# Substitutions in a minibinder against protoporphyrinogen IX dehydrogenase

The starting design is a 68-residue minibinder that rests two helices against its target, protoporphyrinogen IX dehydrogenase [quinone] from Pseudomonadota. All structures and binding effects here are predictions, and none of these binders has been made or tested.

Target sequence: MAQKILFLYSTVDGHTRKICERLRQVIEREGHRVTVLSLEENPCVDLEAFDKIVIGASIRYGKYRPQVIQFINANARTLQRKPSAFFSVNVVARKPGKNGPQTNPYVRKMLKQISWRPARLAVFAGKIDYPRYGFWDRAIIRFIMWLTQGPTDPKTVVEFTDWQQVEAFGRVVSAM

Starting design: HHHHRESLDDLEDRLMRQYYFYRYDRDRARERLAGAGGRRLRRAEAILRARLFINMRQIIRQYIRANQ

Here is the predicted structure of the unmutated complex.
């Protein structure tokens, strides 16, 4: 049966939006309709008009944006009652022991700040894009990666996203 | 925290978090000082970097102690 699914996202570098578009493709292949809106544009949307709600967020400035937390808490009753999911995008998720929602430190911290317990949680790895960084940003990130055995080549763009994992999550959302 | 060993992944997360706090403060300083002379902005950014380096040093020392 065709369902109406709302994706609300917050992104720093567009990667979370890219993940939403891949999820939309998977879900629409299953016969559903997907609406994708950016929380950063303060959308006027009636959550009750949708059968399922998915919120996706990347980290900005070491944390999720206050607008994401505020939106979740303002709508927690509706989010909790309807089939709903959350996904997070961050670089730490590339690592074993941090690639699940229960072990990822940013997701754990976010769950402490909200009254919504999503029915489905996912954590997706983002990317490191050294060419985009300025001098000090590149130097500091390279130092941190050097200390922690991560990628340090300053000409490297490394996308850690497991797109099969993303597509599997889309099928979970379709079936929930 | 008495018996918790810290992994390299935990260290990376803590250091990256401090970097993002520095990045946020730096971006705000750039907005506040837009149009003010370049010297004032360069000084503000240098102070923020020094604070970042102090915070990172503390995190690294804590990691070393936690893994003795």
């Amino acid at each position: 049966m065709a369902q109406k699914i709302l994706f609300l996202y917050s992104t720093v570098d567009g990667h979370t939006r890219k993940i939403c578009e891949r999820l939309r493709q998977v879900i629409e292949r299953e016969g559903h309709r997907v609406t994708v809106l950016s929380l950063e544009e303060n959308p006027c949307v009636d959550l009750e008009a949708f059968d399922k709600i998915v919120i996706g967020a990347s980290i900005r400035y070491g944390k999720y944006r206050p607008q994401v937390i505020q939106f979740i808490n303002a709508n927690a009753r509706t989010l909790q009652r309807k089939p709903s999911a959350f996904f997070s995008v961050n670089v730490v998720a590339r690592k074993p022991g941090k690639n699940g929602p229960q072990t990822n430190p940013y997701v754990r911290k976010m769950l402490k700040q909200i009254s919504w317990r999503p029915a489905r949680l996912a954590v997706f790895a983002g990317k490191i894009d050294y060419p985009r960084y300025g001098f000090w940003d590149r130097a500091i990130i390279r130092f941190i990666m050097w200390l922690t055995q991560g990628p340090t080549d300053p000409k490297t763009v490394v996308e850690f996203t497991d797109w099969q994992q993303v597509e599997a999550f889309g099928r979970v959302v379709s079936a929930m | 925290h008495h018996h918790h060993r810290e992994s390299l992944d935990d260290l990376e997360d803590r250091l990256m978090r401090q970097y993002y706090f520095y990045r946020y403060d730096r971006d705000r300083a750039r907005e506040r000082l837009a149009g003010a002379g370049g010297r004032r902005l360069r000084r503000a950014e240098a102070i923020l970097r020094a604070r970042l380096f102090i915070n990172m040093r503390q995190i690294i020392r804590q990691y070393i102690r936690a893994n003795q």

Helix 1 of the binder supplies most of the contacts. Its acidic D9, D10 and E12 face the target's R94, K95 and K98. Further along, L15, M16 and Y19 lie on a hydrophobic target helix bearing I140, I141 and I144, while Y20, R23, Y24 and D27 gather around the target's Y61. Helix 2 covers the target's W136, I140, F143, I144 and L147.

Each step alters the binder and is compared with the reference, the best design up to that point.

## Step 1: L11->F

L11->F is predicted to be neutral. Leucine packs against the target's T148, and the larger ring finds no additional partner. Small contacts shift elsewhere, and the starting design remains the reference.

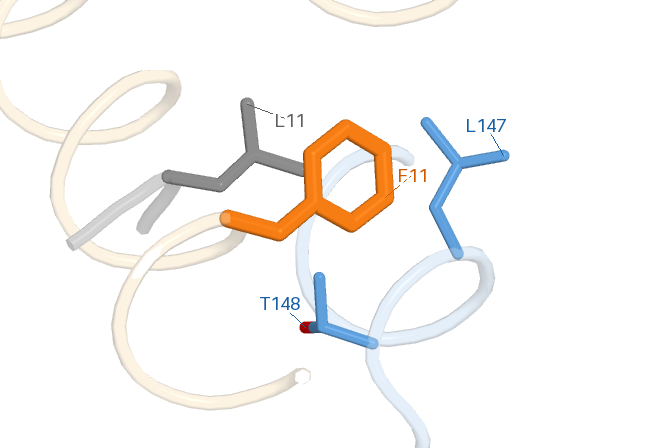
L11->F beside target L147 and T148, with the old side chain gray, the new one orange and target residues blue. These views use one predicted model apiece and draw its polar contacts as dashes; a bond that most other predictions lack is treated as absent in the text.

## Step 2: M16->F and Y24->E

With M16->F and Y24->E together, the modelled interaction is essentially unchanged. Methionine contacts the target's I144, whereas phenylalanine also reaches V92, I141 and M145. Meanwhile, glutamate only grazes the target's Y61, against which tyrosine packs. A gain may be cancelling a loss, though the pair cannot establish that. Neither is kept.

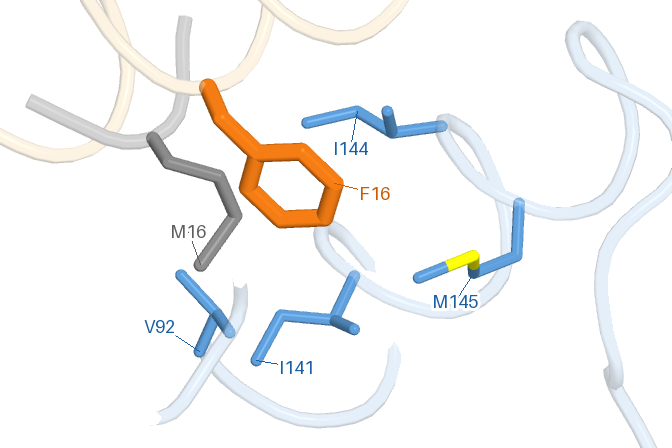
M16->F among target V92, I141, I144 and M145.

## Step 3: Y19->D and Y24->W

The combination of Y19->D and Y24->W is predicted to be strongly deleterious, and the variant cannot be placed reliably on the target. In the reference, Y19 covers the target's I140 and I141 and hydrogen-bonds to D137. Aspartate would put a negative charge beside that acid and those hydrophobic groups. This is a plausible cause, but the bulkier W24 may also fit poorly at the target's Y61. Both are discarded.

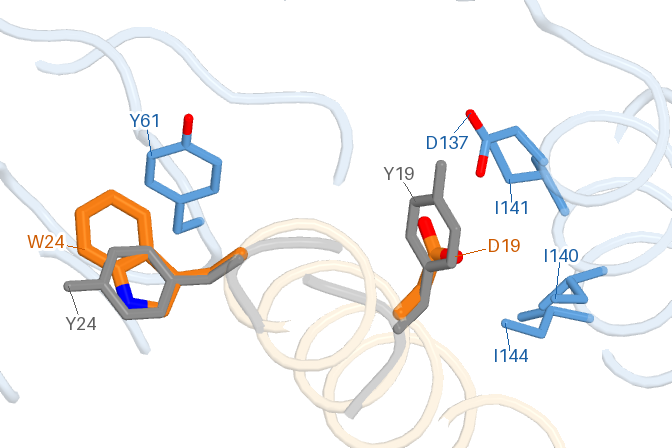
Y19->D and Y24->W laid onto the reference's pose, with target Y61, D137, I140 and I141.

## Step 4: D13->N

The computed score is indifferent to D13->N. Acid and amide alike merely skim the target's V92, K98, P105 and Y106, so removing the charge probably disturbs little. The reference stands.

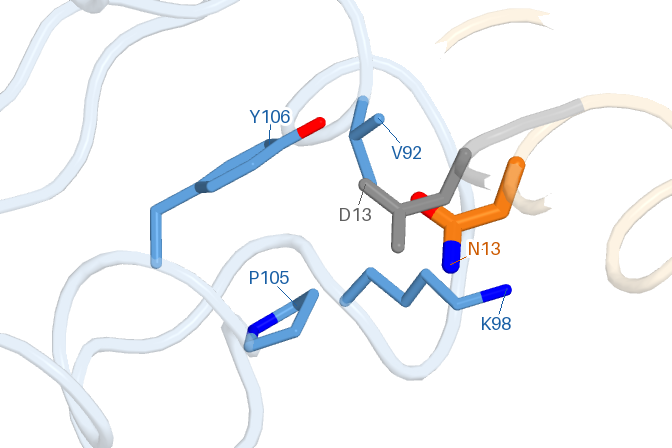
D13->N near target V92, K98, P105 and Y106.

## Step 5: D27->N

D27->N is neutral in the prediction. Aspartate hydrogen-bonds to the target's Y61, while asparagine holds no lasting contact. That bond appears dispensable, perhaps because water can replace it. D27 stays.

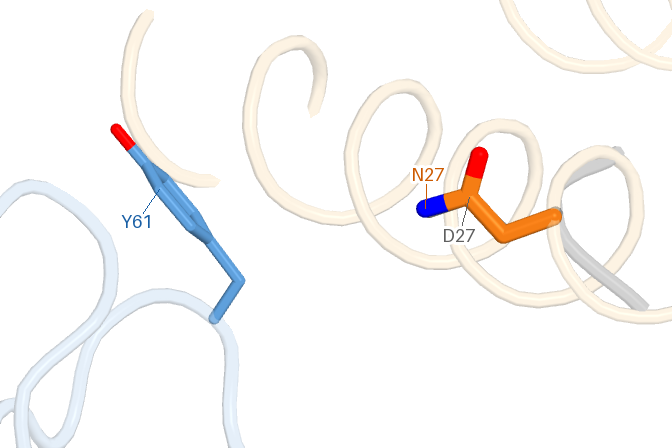
D27->N next to target Y61.

## Step 6: R23->Q

With R23->Q, the modelled interaction gets much stronger. Both side chains pack against the target's Y61. Around them, the binder's D27 now packs on that ring too, and its Y22 reaches the target's I140. A shorter, uncharged side chain may let this region settle more closely, although such modest contact changes do not fully explain the gain. This variant becomes the reference.

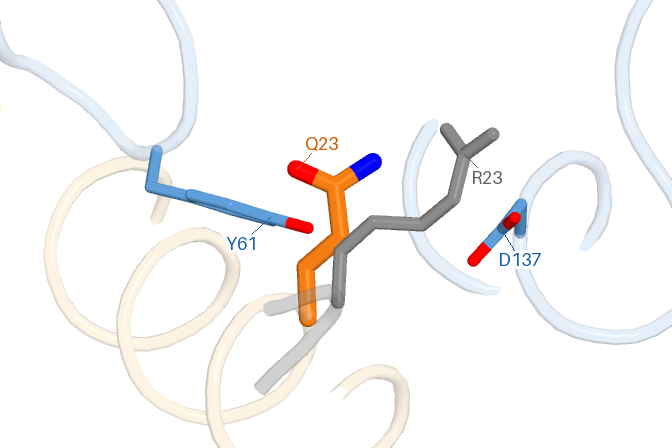
R23->Q with target Y61 and D137.

## Step 7: L15->M and R28->I

Pairing L15->M with R28->I gives a design that is inferior by the computed score. Methionine keeps leucine's contact with the target's I144. Isoleucine removes a positive charge near the target's R60, which ought to help, but forms no stable contact. The contacts do not explain the decline or show which substitution causes it, and both are dropped.

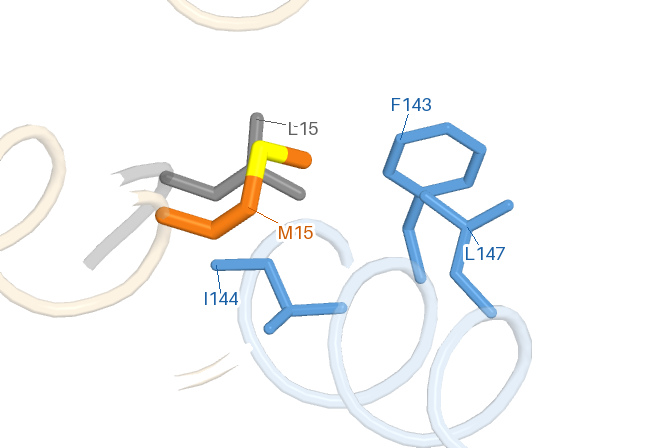
L15->M facing target F143, I144 and L147.

## Step 8: Y20->I

The modelled interaction weakens with Y20->I. Tyrosine lies against the target's Y61 and G62, while isoleucine retains only Y61. Glycine leaves the backbone exposed, and a long, flat ring probably covers it better than a short, branched side chain can. Y20 is retained.

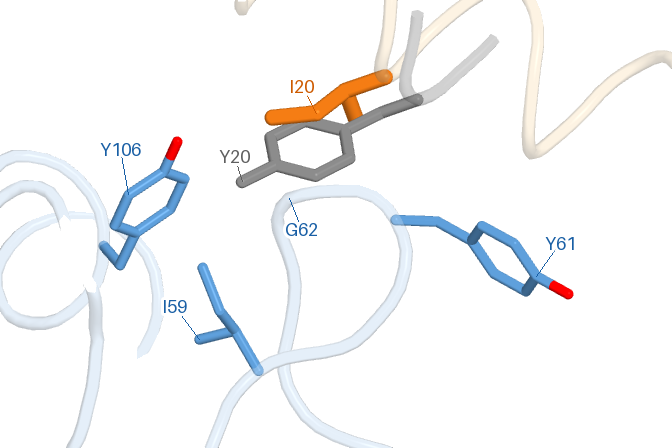
Y20->I near target I59, Y61, G62 and Y106.

## Step 9: M16->F and Y19->F

Together, M16->F and Y19->F are predicted to be beneficial. F16 extends the contact from the target's I144 to I141 and M145. F19 preserves tyrosine's packing on the target's D137, I140 and I141 but lacks the hydroxyl that bonds to D137, which now accepts a hydrogen bond from the binder's Q23.

A likely reading is that the rings cover the hydrophobic surface while glutamine satisfies the acid. Neither substitution is tried alone, so the credit belongs to the pair, and both enter the reference.

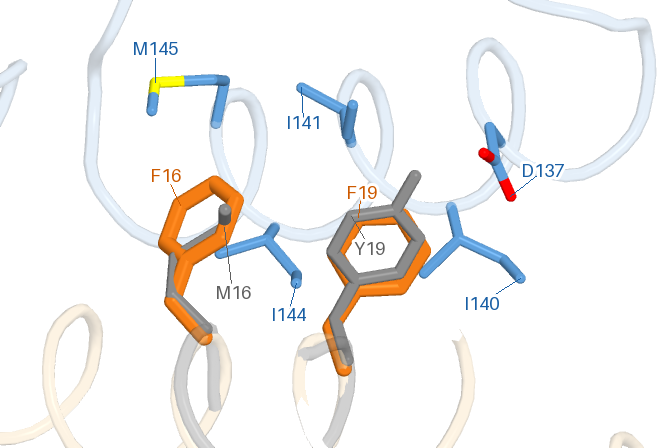
M16->F and Y19->F against target D137, I140, I141, I144 and M145.

## Step 10: L15->I

L15->I leaves the modelled interaction about where it is. The isomers both pack on the target's I144, although the binder's M56 loses its contact with that residue. Either branching pattern seems acceptable, and leucine stays.

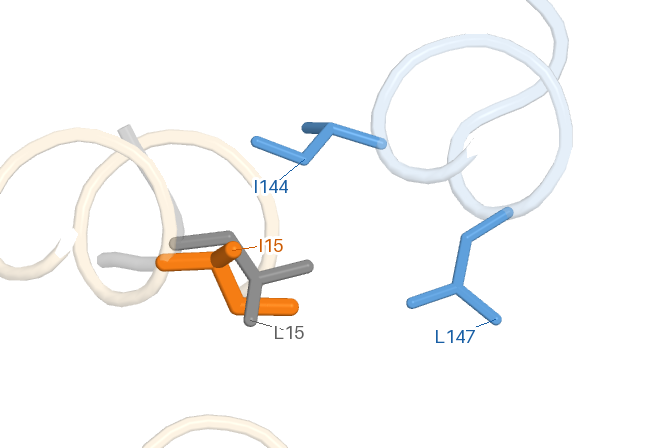
L15->I beside target I144 and L147.

## Step 11: E12->D

E12->D is superior by the computed score. Glutamate forms salt bridges with the target's R94 and K95 and packs on T148. Aspartate keeps the R94 bridge, packs on K95 and T148, and adds a hydrogen bond to T148.

Nearby, the binder's D9 hydrogen-bonds to the backbone of target G97, and its D10 pairs with target K98. Although the salt bridges to K95 disappear, the shorter acid seems to seat this end of the helix better against the loop. D12 is carried forward.

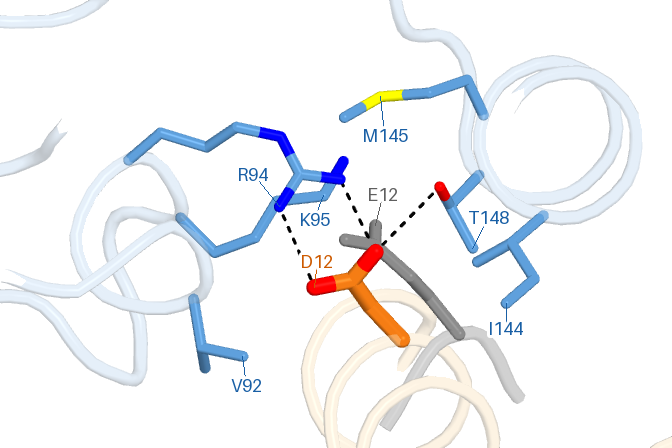
E12->D with target R94, K95, M145 and T148.

## Step 12: D9->Q

D9->Q is predicted to be deleterious. Glutamine still touches the target's K95 and K98, but loses aspartate's packing and backbone hydrogen bond at G97. A short carboxylate probably suits this lysine-rich loop better than a longer, neutral amide. The reference keeps D9.

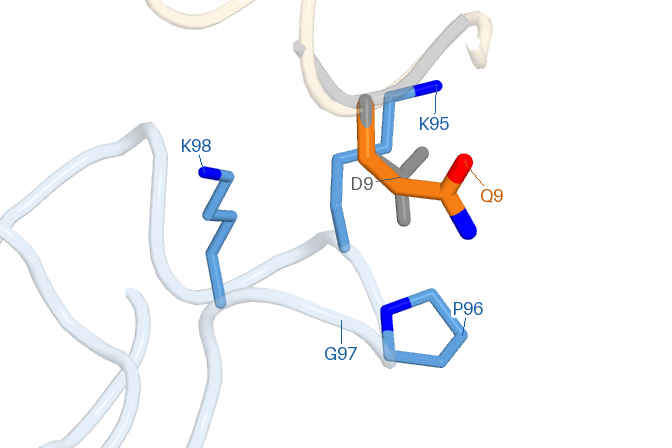
D9->Q along target K95, P96, G97 and K98.

## Step 13: Y24->T

Under Y24->T, the modelled interaction becomes far weaker. Tyrosine packs against the target's Y61, which threonine scarcely reaches. At the other end of the helix, the binder's D9 loses target G97 while D12 and D13 pair with target K95, suggesting a shifted pose.

Y24->E also gives up the ring packing in step 2 without a net penalty. There, M16->F may compensate, or the different background may matter. Tyrosine stays.

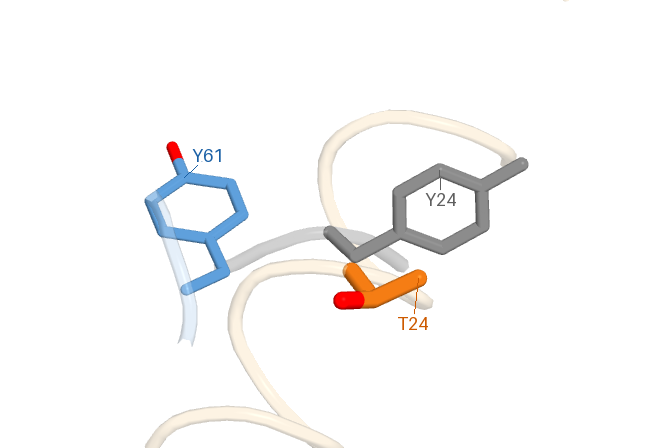
Y24->T opposite target Y61.

## Step 14: F16->R and R28->V

F16->R combined with R28->V is markedly inferior by the computed score. Arginine retains much of the ring's packing and hydrogen-bonds to the backbone of target V92, but it brings a positive charge into a hydrophobic patch, close to the target's R94. Valine gives up only a glancing contact with target Y61. The charge at position 16 is the likelier cause, though it is not tested separately. Neither substitution is adopted.

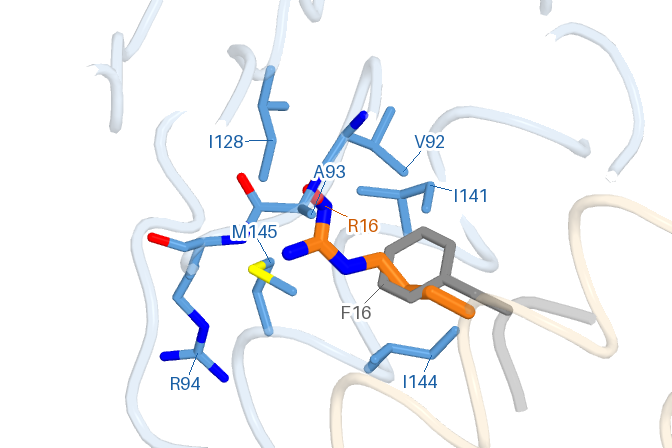
F16->R among target V92, A93, R94, I141, I144 and M145.

## Step 15: D13->S

The predicted effect of D13->S is neutral. In this reference, D13 packs on the target's K98 and P105 and forms a salt bridge with K98, whereas serine only brushes them. As in step 4, the charge appears optional, and the reference is unchanged.

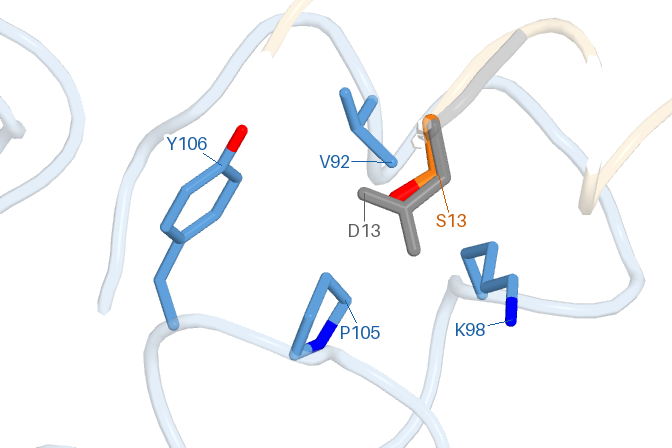
D13->S near target V92, K98, P105 and Y106.

## Step 16: D12->R

D12->R makes the modelled interaction weaker. Arginine hydrogen-bonds to the target's T148 and packs on M145, but forfeits the salt bridge to R94. The binder's D10 and D13 pair with R94 instead, while its D9 loses target G97. Reversing the charge appears to disrupt the fit to the basic loop, so D12 remains.

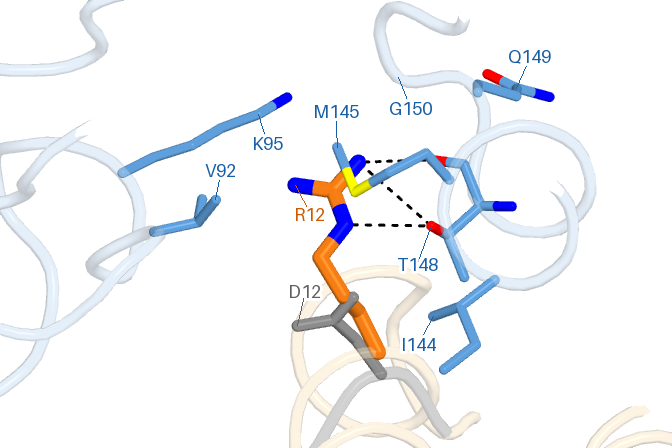
D12->R with target K95, M145, T148 and Q149.

## Step 17: L15->Y

L15->Y is deleterious in the prediction. Tyrosine keeps the contact with the target's I144 and adds L147. On helix 2, however, F53 loses the target's W136 and I140, and I60 loses F143. The large ring may push that helix away, and it is not kept.

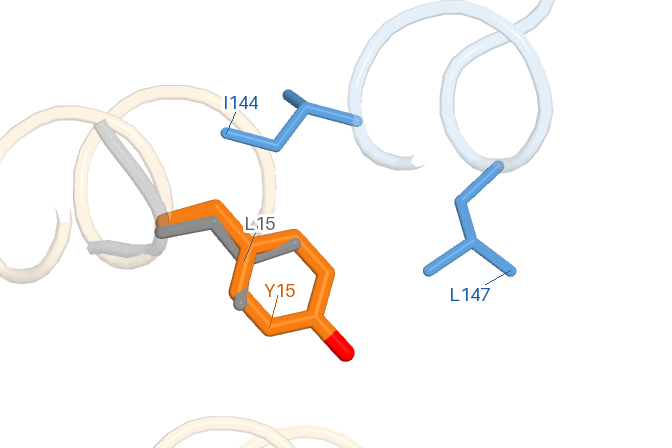
L15->Y against target I144 and L147.

## The resulting design

The best design overall is the one from step 11, carrying E12->D, M16->F, Y19->F and R23->Q. It is far superior to the start by the computed score, and its interface is predicted with confidence.

Final sequence: HHHHRESLDDLDDRLFRQFYFYQYDRDRARERLAGAGGRRLRRAEAILRARLFINMRQIIRQYIRANQ

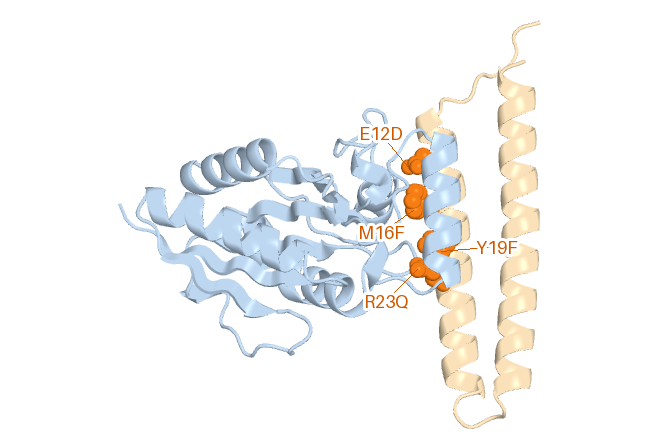
The whole final complex, with the target pale blue, the binder pale orange and side chains that differ from the start as orange spheres.

## What this target wants from a binder

On the target's hydrophobic surface around I140, I141, I144 and M145, the predictions favor phenylalanines at binder positions 16 and 19, with leucine or isoleucine at 15. Helix 2 extends this coverage through R49, L52, F53, M56 and I60, none of which is varied here.

Around the target's Y61, they favor tyrosines at binder positions 20 and 24, and glutamine over arginine at 23. At the basic loop from target R94 to K98, they favor aspartates at binder positions 9 and 12. Positions 11, 13 and 27 tolerate the replacements tried.

The predictions argue against a positive charge at binder position 12, a bulky ring at 15, and short, branched replacements for Y20 or Y24. Charges at 16 or 19 also look unfavorable, although that evidence comes only from paired substitutions.